# Changes to a nanobody designed against 7,8-dihydroneopterin aldolase

Target, 7,8-dihydroneopterin aldolase from Alteromonadaceae: MTSPIAHSDRVLIRNLQLDVLIGVYDFERLAPQRVIFEVDLHTDCRPAGLSDNVVDAVNYAQVTDVITKISVASEYQLLEALAEDVATQVLAQFSTVSCIDITIHKPDIMPNDVKVAIAISRTRAAQY

Starting nanobody, numbered sequentially along the chain: QVQLQESGGGLVQAGGSLRLSCAASAAVSPFFPYGWYRQAPGKERAAAAAATGGGRVYAADSVKGRFTISRDNAKNTVYLQMNSLKPEDTAVYYCAASTDARGEMKYWGQGTQVTVSS

Backbone model:
């Protein structure tokens, strides 16, 4: 029996709260609103675990900075568009991340503690 | 079928206050946004203040700190408290409510005139 290589370790970013200009209503253009990112960066953590060398690890602080810069500069209507842009840019900039899972919550949109979010998963495309 | 009816408009001196009311003929869904729009002479109608179902409030920069939107669900009524009024606030004010999340306010009142004299 062969275990699939896809049993990948992950670097997790949780509770990343950003103020983002987002939404389809014209009044949502008047001010940023709070969104919350939950991100899984699929990467093999064994090299860093064996070497104890930071150069072998995904730099989650730099990933967080990239997500922040994209998001606070953006003016998308849809969370799906924001998530797509973030996924594209993170995969392009962090070559050891094979897949990114992104969940974006709009925590302030619904009454009665109703939670809404979108979630996407994107895998690095093969380059030729 | 929801009908919206504004009241409370009128003539007021600069620096004064008014409170607009918007009565709905039936309960409006708590999941969709509502707001107050205004149309000044020669200008397009634009949002003055709006709120999501969850209570996140938006206000145009020109009215921030002066206008407060609120809702009384028991009375099916939305309010706009307008303080420190300026002549530039002169407009017809419309109450609006949404029925979906697609960016459209479906229900609109007929409007109430607010005139601020110097």
């Amino acid at each position: 029996m062969t275990s699939p290589i896809a049993h990948s370790d992950r670097v997790l970013i949780r509770n990343l709260q950003l103020d983002v200009l987002i939404g389809v209503y014209d009044f949502e253009r008047l001010a940023p609103q709070r969104v919350i990112f939950e991100v899984d960066l699929h990467t093999d953590c064994r090299p860093a675990g064996l070497s104890d060398n930071v150069v072998d690890a995904v730099n989650y602080a730099q990933v967080t900075d990239v997500i922040t810069k994209i998001s606070v500069a953006s003016e998308y209507q849809l969370l799906e568009a924001l998530a797509e842009d973030v996924a594209t840019q993170v995969l392009a900039q962090f070559s050891t991340v094979s897949c990114i899972d992104i969940t974006i919550h709009k925590p302030d949109i619904m009454p009665n503690d109703v939670k809404v979010a979108i979630a996407i998963s994107r895998t690095r495309a093969a380059q030729y | 079928q929801v009908q919206l009816q504004e009241s409370g408009g009128g003539l007021v001196q600069a620096g004064g206050s008014l409170r607009l009311s918007c009565a709905a003929s039936a309960a409006v869904s708590p999941f969709f946004p509502y707001g107050w729009y205004r149309q000044a002479p020669g200008k397009e109608r634009a949002a003055a203040a709006a709120a999501t179902g969850g209570g996140r409030v938006y206000a145009a920069d020109s009215v921030k700190g002066r206008f407060t939107i609120s809702r009384d669900n028991a009375k099916n009524t939305v309010y706009l408290q307008m303080n420190s009024l300026k002549p530039e606030d002169t407009a017809v004010y419309y109450c609006a409510a949404s029925t979906d999340a697609r960016g459209e306010m479906k229900y609109w009142g007929q409007g109430t005139q607010v005139t601020v004299s110097s």

All structures were computer models, and every effect on binding was predicted from them rather than measured.

## Round 1: G53L

Against the target, the G53L form was predicted to perform far worse than the starting sequence. Gly53, in the binder's CDR2, had lain at the edge of contact with target loop residues Ile109, Met110 and Pro111. With leucine, no reliable complex emerged, possibly because a branched side chain could not fit so close to the loop. The change was dropped.

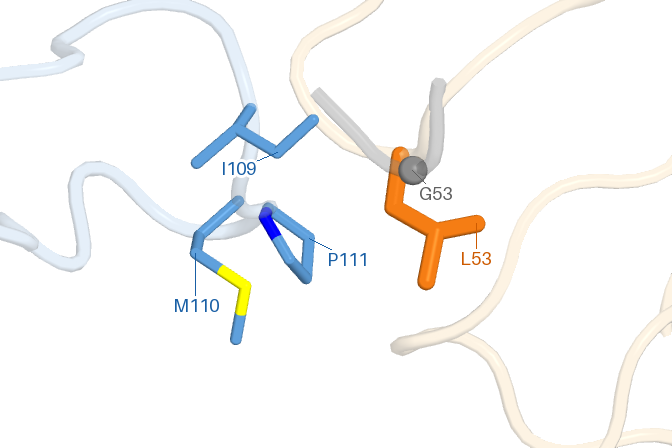
G53L beside target Ile109, Met110 and Pro111, with the old side chain gray, the new one orange and target residues blue. The close-ups each come from a single predicted structure, whose polar contacts are dashed; only those that persist from model to model count as bonds in the text.

## Round 2: P30S and R56K

The binder with P30S and R56K was expected to bind more avidly than the parent sequence. In CDR2, Lys56 kept arginine's hydrogen bond to the target Pro32 backbone and also leaned against target Gln33. In CDR1, Ser30 gave up proline's faint contact with target Pro111, and binder Phe32 replaced Phe31 against target Met110 and Pro111. Removing the proline may have let CDR1 settle differently, but neither change was tested alone. Both were carried forward.

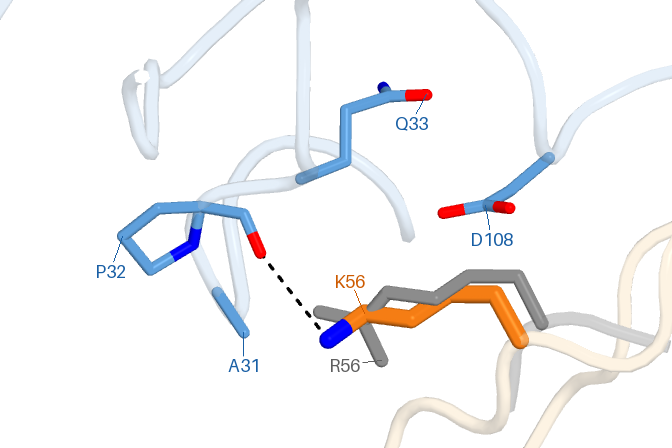
R56K with target Ala31, Pro32, Gln33 and Asp108.

## Round 3: Y58F

The Y58F mutant was classified as affinity-enhancing in the prediction. Tyr58 in CDR2 had rested on target Phe27, Glu28, Leu30 and Ala31 and hydrogen-bonded to Gln33. Phenylalanine kept those ring contacts and met Gln33 without the bond, while binder Lys56 lost touch with that residue. This partly helical patch apparently valued the nonpolar ring, and the hydroxyl may not have repaid the cost of shedding water. Phe58 was kept.

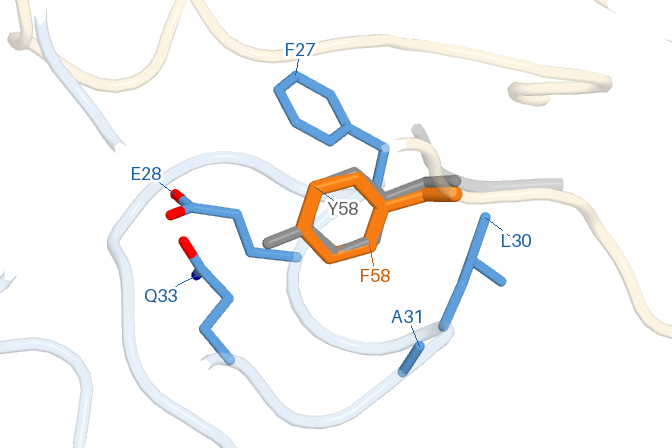
Y58F with target Phe27, Glu28, Leu30, Ala31 and Gln33.

## Round 4: P33G and R102P

Applied to the parent sequence, P33G and R102P were predicted to be beneficial for binding. Pro33 in CDR1 had pressed against target Tyr25 and Phe27, whereas glycine only grazed Tyr25. Position 102 in CDR3 was peripheral before and after. The binder's Ser98 and Phe32 backbone gained hydrogen bonds to Tyr25, although its Gly54 lost one to target Asp108. The pair may have helped the loops close around Tyr25, and both joined the parent sequence.

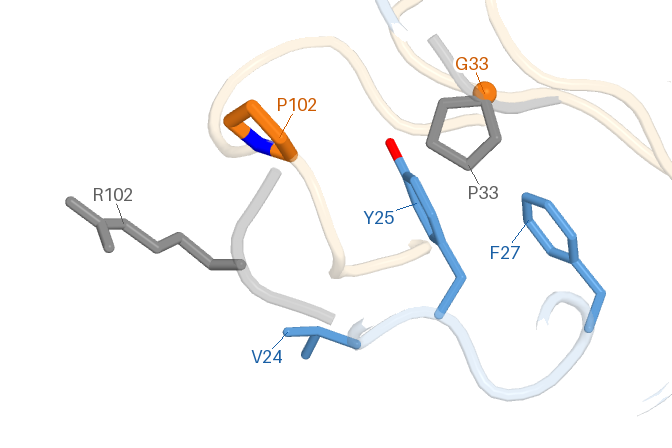
P33G and R102P with target Val24, Tyr25 and Phe27.

## Round 5: F32L and G53S

Introduced together, F32L and G53S were a large setback for predicted binding. Binder Leu32 lost phenylalanine's contacts with target Met110 and Pro111, along with the backbone hydrogen bond to Tyr25. Binder Ser53 reached Pro111, but neighboring Gly54 lost its backbone bond to Met110. Both the missing ring and crowding at the target loop plausibly contributed. Neither change was kept.

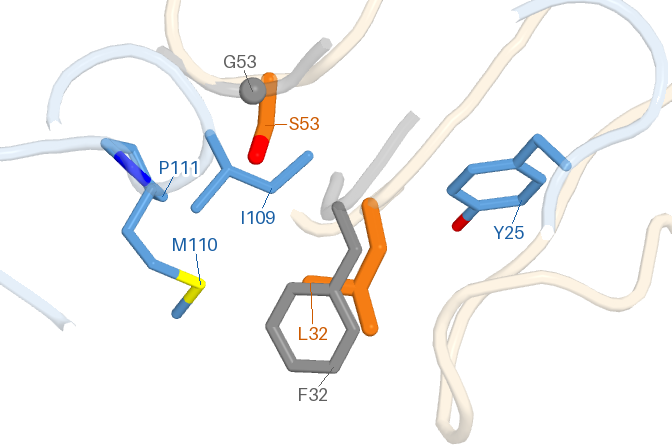
F32L and G53S with target Tyr25, Ile109, Met110 and Pro111.

## Round 6: A59E

In the model, the A59E form performed about on a par with the parent sequence. Alanine and glutamate at this CDR2 position both only brushed target Leu30, so the added charge probably stayed in solvent. Ala59 was retained.

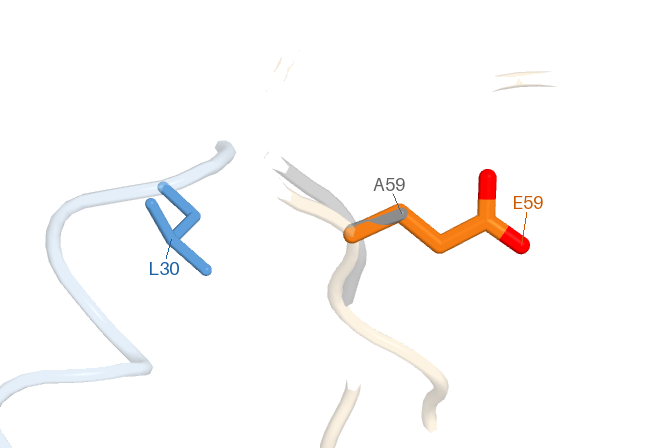
A59E near target Leu30.

## Round 7: G33I and G103W

With G33I and G103W, the binder was expected to bind far less avidly than the parent sequence. Binder Ile33 reached target Phe27, and Trp103 in CDR3 preserved glycine's backbone hydrogen bond to target Tyr25. However, binder Phe32 and Ser98 lost their bonds to Tyr25, suggesting that bulk at one or both sites disturbed the fit around that ring. The pair was discarded.

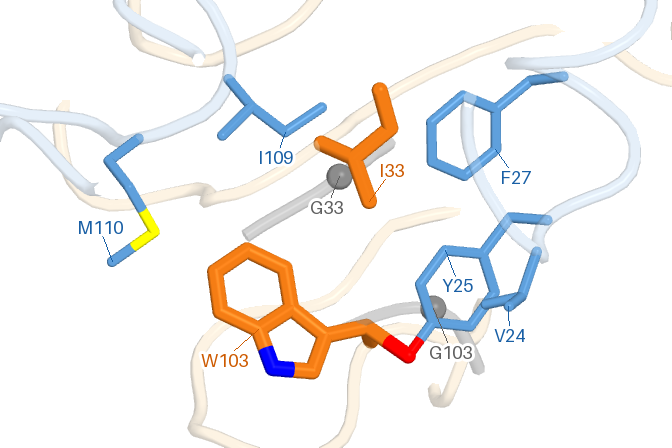
G33I and G103W with target Val24, Tyr25, Phe27, Ile109 and Met110.

## Round 8: G53H

The prediction classed G53H as strongly affinity-reducing. Binder His53 made fuller contact with target Pro111 than glycine had, but backbone hydrogen bonds from binder Gly54 to target Met110 and binder Phe32 to target Tyr25 disappeared. The ring may have held the backbones apart. Gly53 stayed.

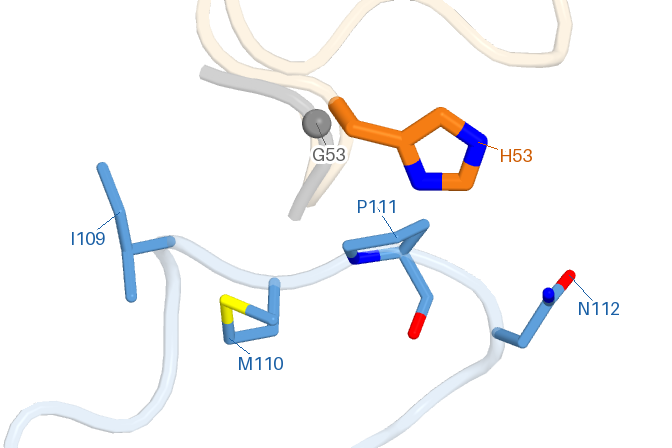
G53H with target Ile109, Met110, Pro111 and Asn112.

## Round 9: F58W

F58W was predicted to be highly detrimental to binding the target. Binder Trp58 retained phenylalanine's partners and added hydrogen bonds to the backbone of target Phe27 and Ala31. Elsewhere, framework Ala47 lost contact with Phe27, and binder Phe32 lost its bond to target Tyr25. The larger ring seemed to gain local contacts at the expense of the wider fit, and it was not adopted.

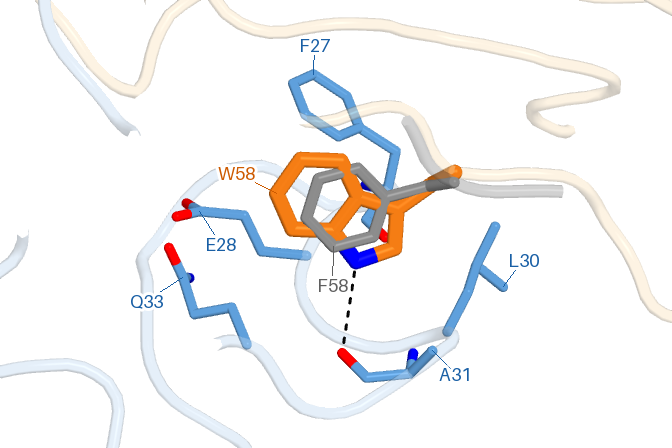
F58W with target Phe27, Glu28, Leu30, Ala31 and Gln33.

## Round 10: G53S

Introduced alone, G53S was a setback for modelled binding. Binder Ser53 settled against target Pro111, while binder Phe32 moved from Pro111 onto target Tyr25 and Ile109 and lost its backbone hydrogen bond. Binder Thr52 also lost its bond to target Asp108. Even a small side chain appeared to intrude here, though less severely than leucine or histidine. The parent sequence stood.

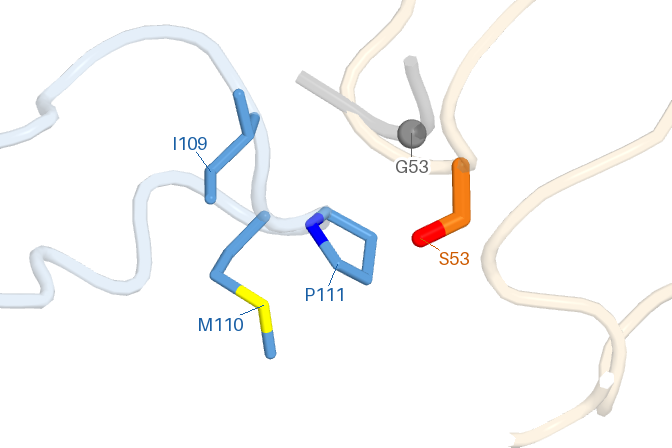
G53S with target Ile109, Met110 and Pro111.

## Round 11: G33Y

Against the target, the G33Y form was computed to perform worse than the parent sequence. Unlike glycine, binder Tyr33 lay against target Tyr25, Phe27 and Ile109, and hydrogen-bonded to the Ile109 backbone. But the binder shifted: its Phe32 lost the Met110 contact and Tyr25 bond, and its Thr52 lost the Asp108 bond. Making room for the ring probably cost more than it returned. Gly33 remained.

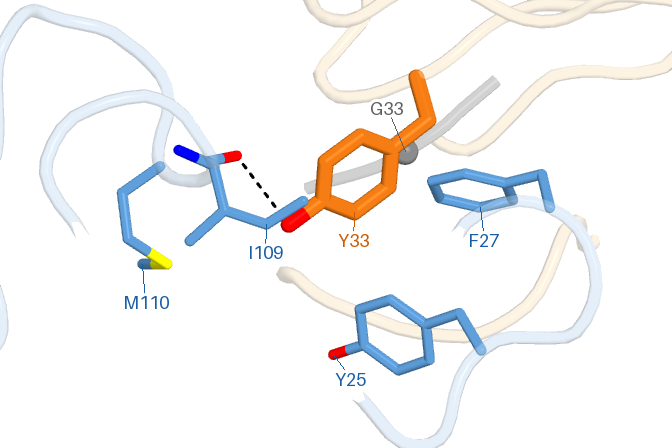
G33Y with target Tyr25, Phe27, Ile109 and Met110.

## Round 12: A51L and T52S

The binder carrying A51L and T52S in CDR2 was expected to bind less avidly than the parent sequence. Leu51 found no stable partner, where alanine had skimmed target Phe27. Ser52 still engaged target Asp108 and Ile109 but lacked threonine's contact with Phe27, perhaps for want of the methyl group. Binder Phe32 also lost its Tyr25 bond and Pro111 contact. The two effects could not be separated, and both changes were dropped.

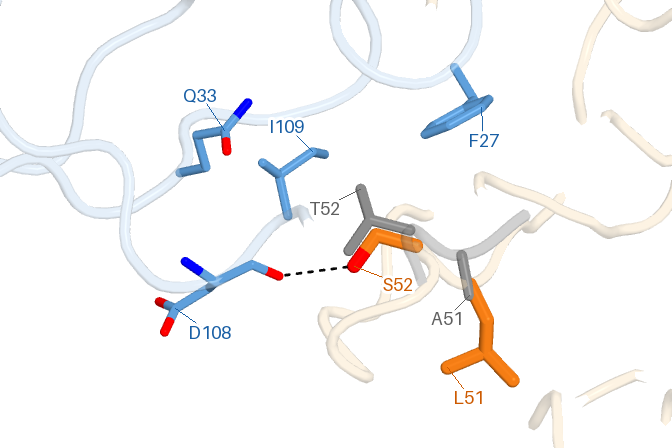
A51L and T52S with target Phe27, Gln33, Asp108 and Ile109.

## Round 13: T52M and F58Y

The computed classification for T52M with F58Y was affinity-reducing. Binder Met52 spread across target Tyr25, Phe27, Glu28 and Ile109 but had no hydroxyl for the bond to Asp108. Binder Tyr58 restored the hydrogen bond to target Gln33, yet tyrosine had already trailed phenylalanine in round 3, so methionine's share of the loss was unclear. Neither was carried forward.

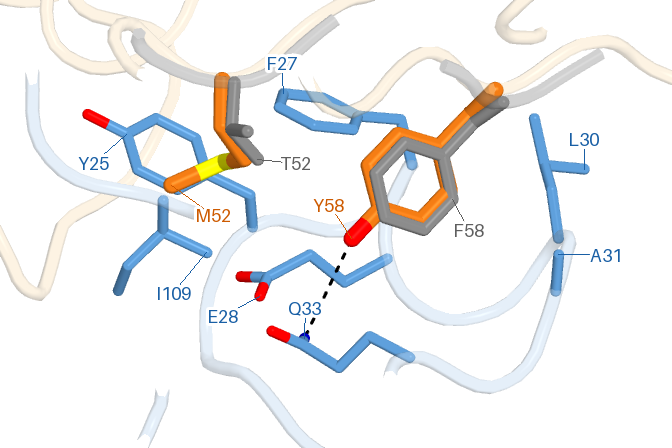
T52M and F58Y with target residues including Tyr25, Phe27, Gln33 and Ile109.

## Round 14: S29L and F58H

Applied together, S29L and F58H were predicted to be very detrimental to binding. Position 29 in CDR1 stayed marginal, near target Pro111 and Asn112. Binder His58 hydrogen-bonded to the target Ala31 backbone but lost phenylalanine's nonpolar contacts with Leu30 and Ala31. A smaller, more polar ring likely suited this patch poorly, although Leu29 could also have contributed. Both were set aside.

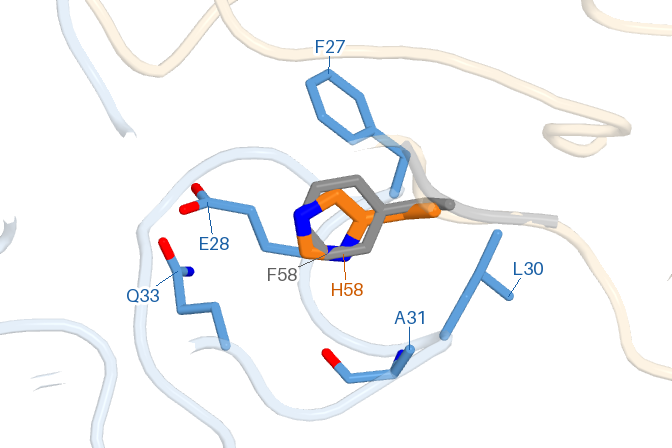
F58H with target Phe27, Glu28, Leu30, Ala31 and Gln33.

## Round 15: G54P and G103Q

Introduced into the parent sequence, G54P and G103Q were a predicted setback for binding. Binder Pro54, which has no backbone NH, touched target Asp108, Ile109 and Met110 but lost glycine's hydrogen bonds to the latter two. Binder Gln103 likewise exchanged a backbone bond to target Tyr25 for contact with Val24 and Tyr25. The new contacts apparently did not make up for the bonds, and the pair was dropped.

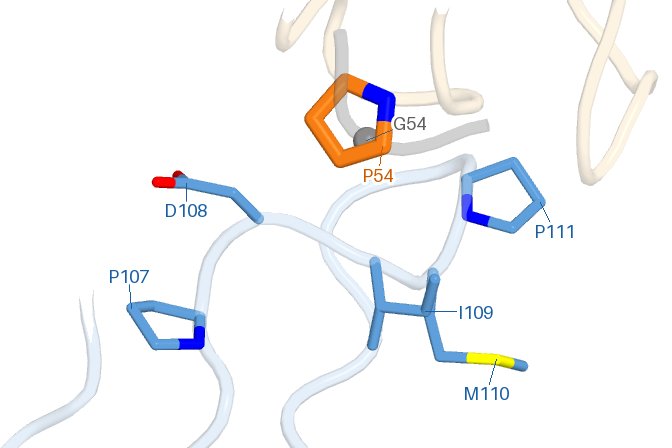
G54P with target Pro107 through Pro111.

## The resulting design and what the target favored

The best design came from round 4, carried P30S, P33G, R56K, Y58F and R102P, and was predicted to bind far better than the starting nanobody, with a confidently modelled interface.

Final sequence: QVQLQESGGGLVQAGGSLRLSCAASAAVSSFFGYGWYRQAPGKERAAAAAATGGGKVFAADSVKGRFTISRDNAKNTVYLQMNSLKPEDTAVYYCAASTDAPGEMKYWGQGTQVTVSS

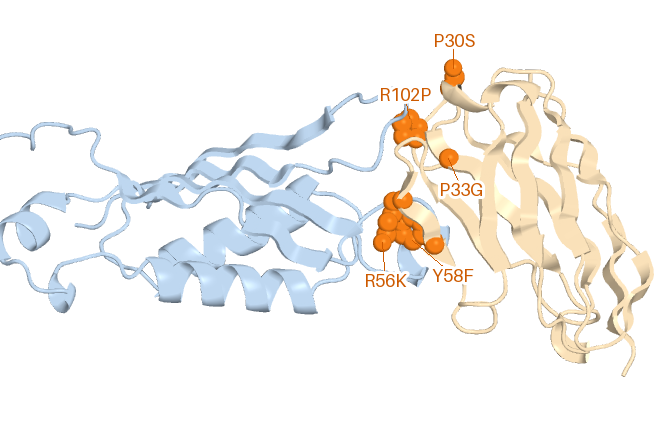
The final complex, with the target pale blue, the binder pale orange and side chains that differ from the start as orange spheres.

The predictions favored phenylalanine at two binder positions: 58, on the target patch around Phe27 and Leu30, and 32, on target Met110 and Pro111, though the latter was only changed in a pair. Binder Ala47, Ala50 and Met105 added nonpolar contact with Phe27. Hydrogen bonds ran from binder Tyr37 to target Asp26, Thr52 to Asp108 and Lys56 to Pro32, while target Tyr25 was held by binder Ser98 and the backbones of Phe32 and Gly103.

They also favored glycine at binder positions 33 and 53 and, on evidence from paired changes only, at 54 and 103, probably because it let the backbone approach target Tyr25 and the Ile109–Met110 loop. They disfavored added bulk at those sites, a larger or more polar ring at 58, and new contacts gained at the expense of the backbone hydrogen bonds to Tyr25 and Met110.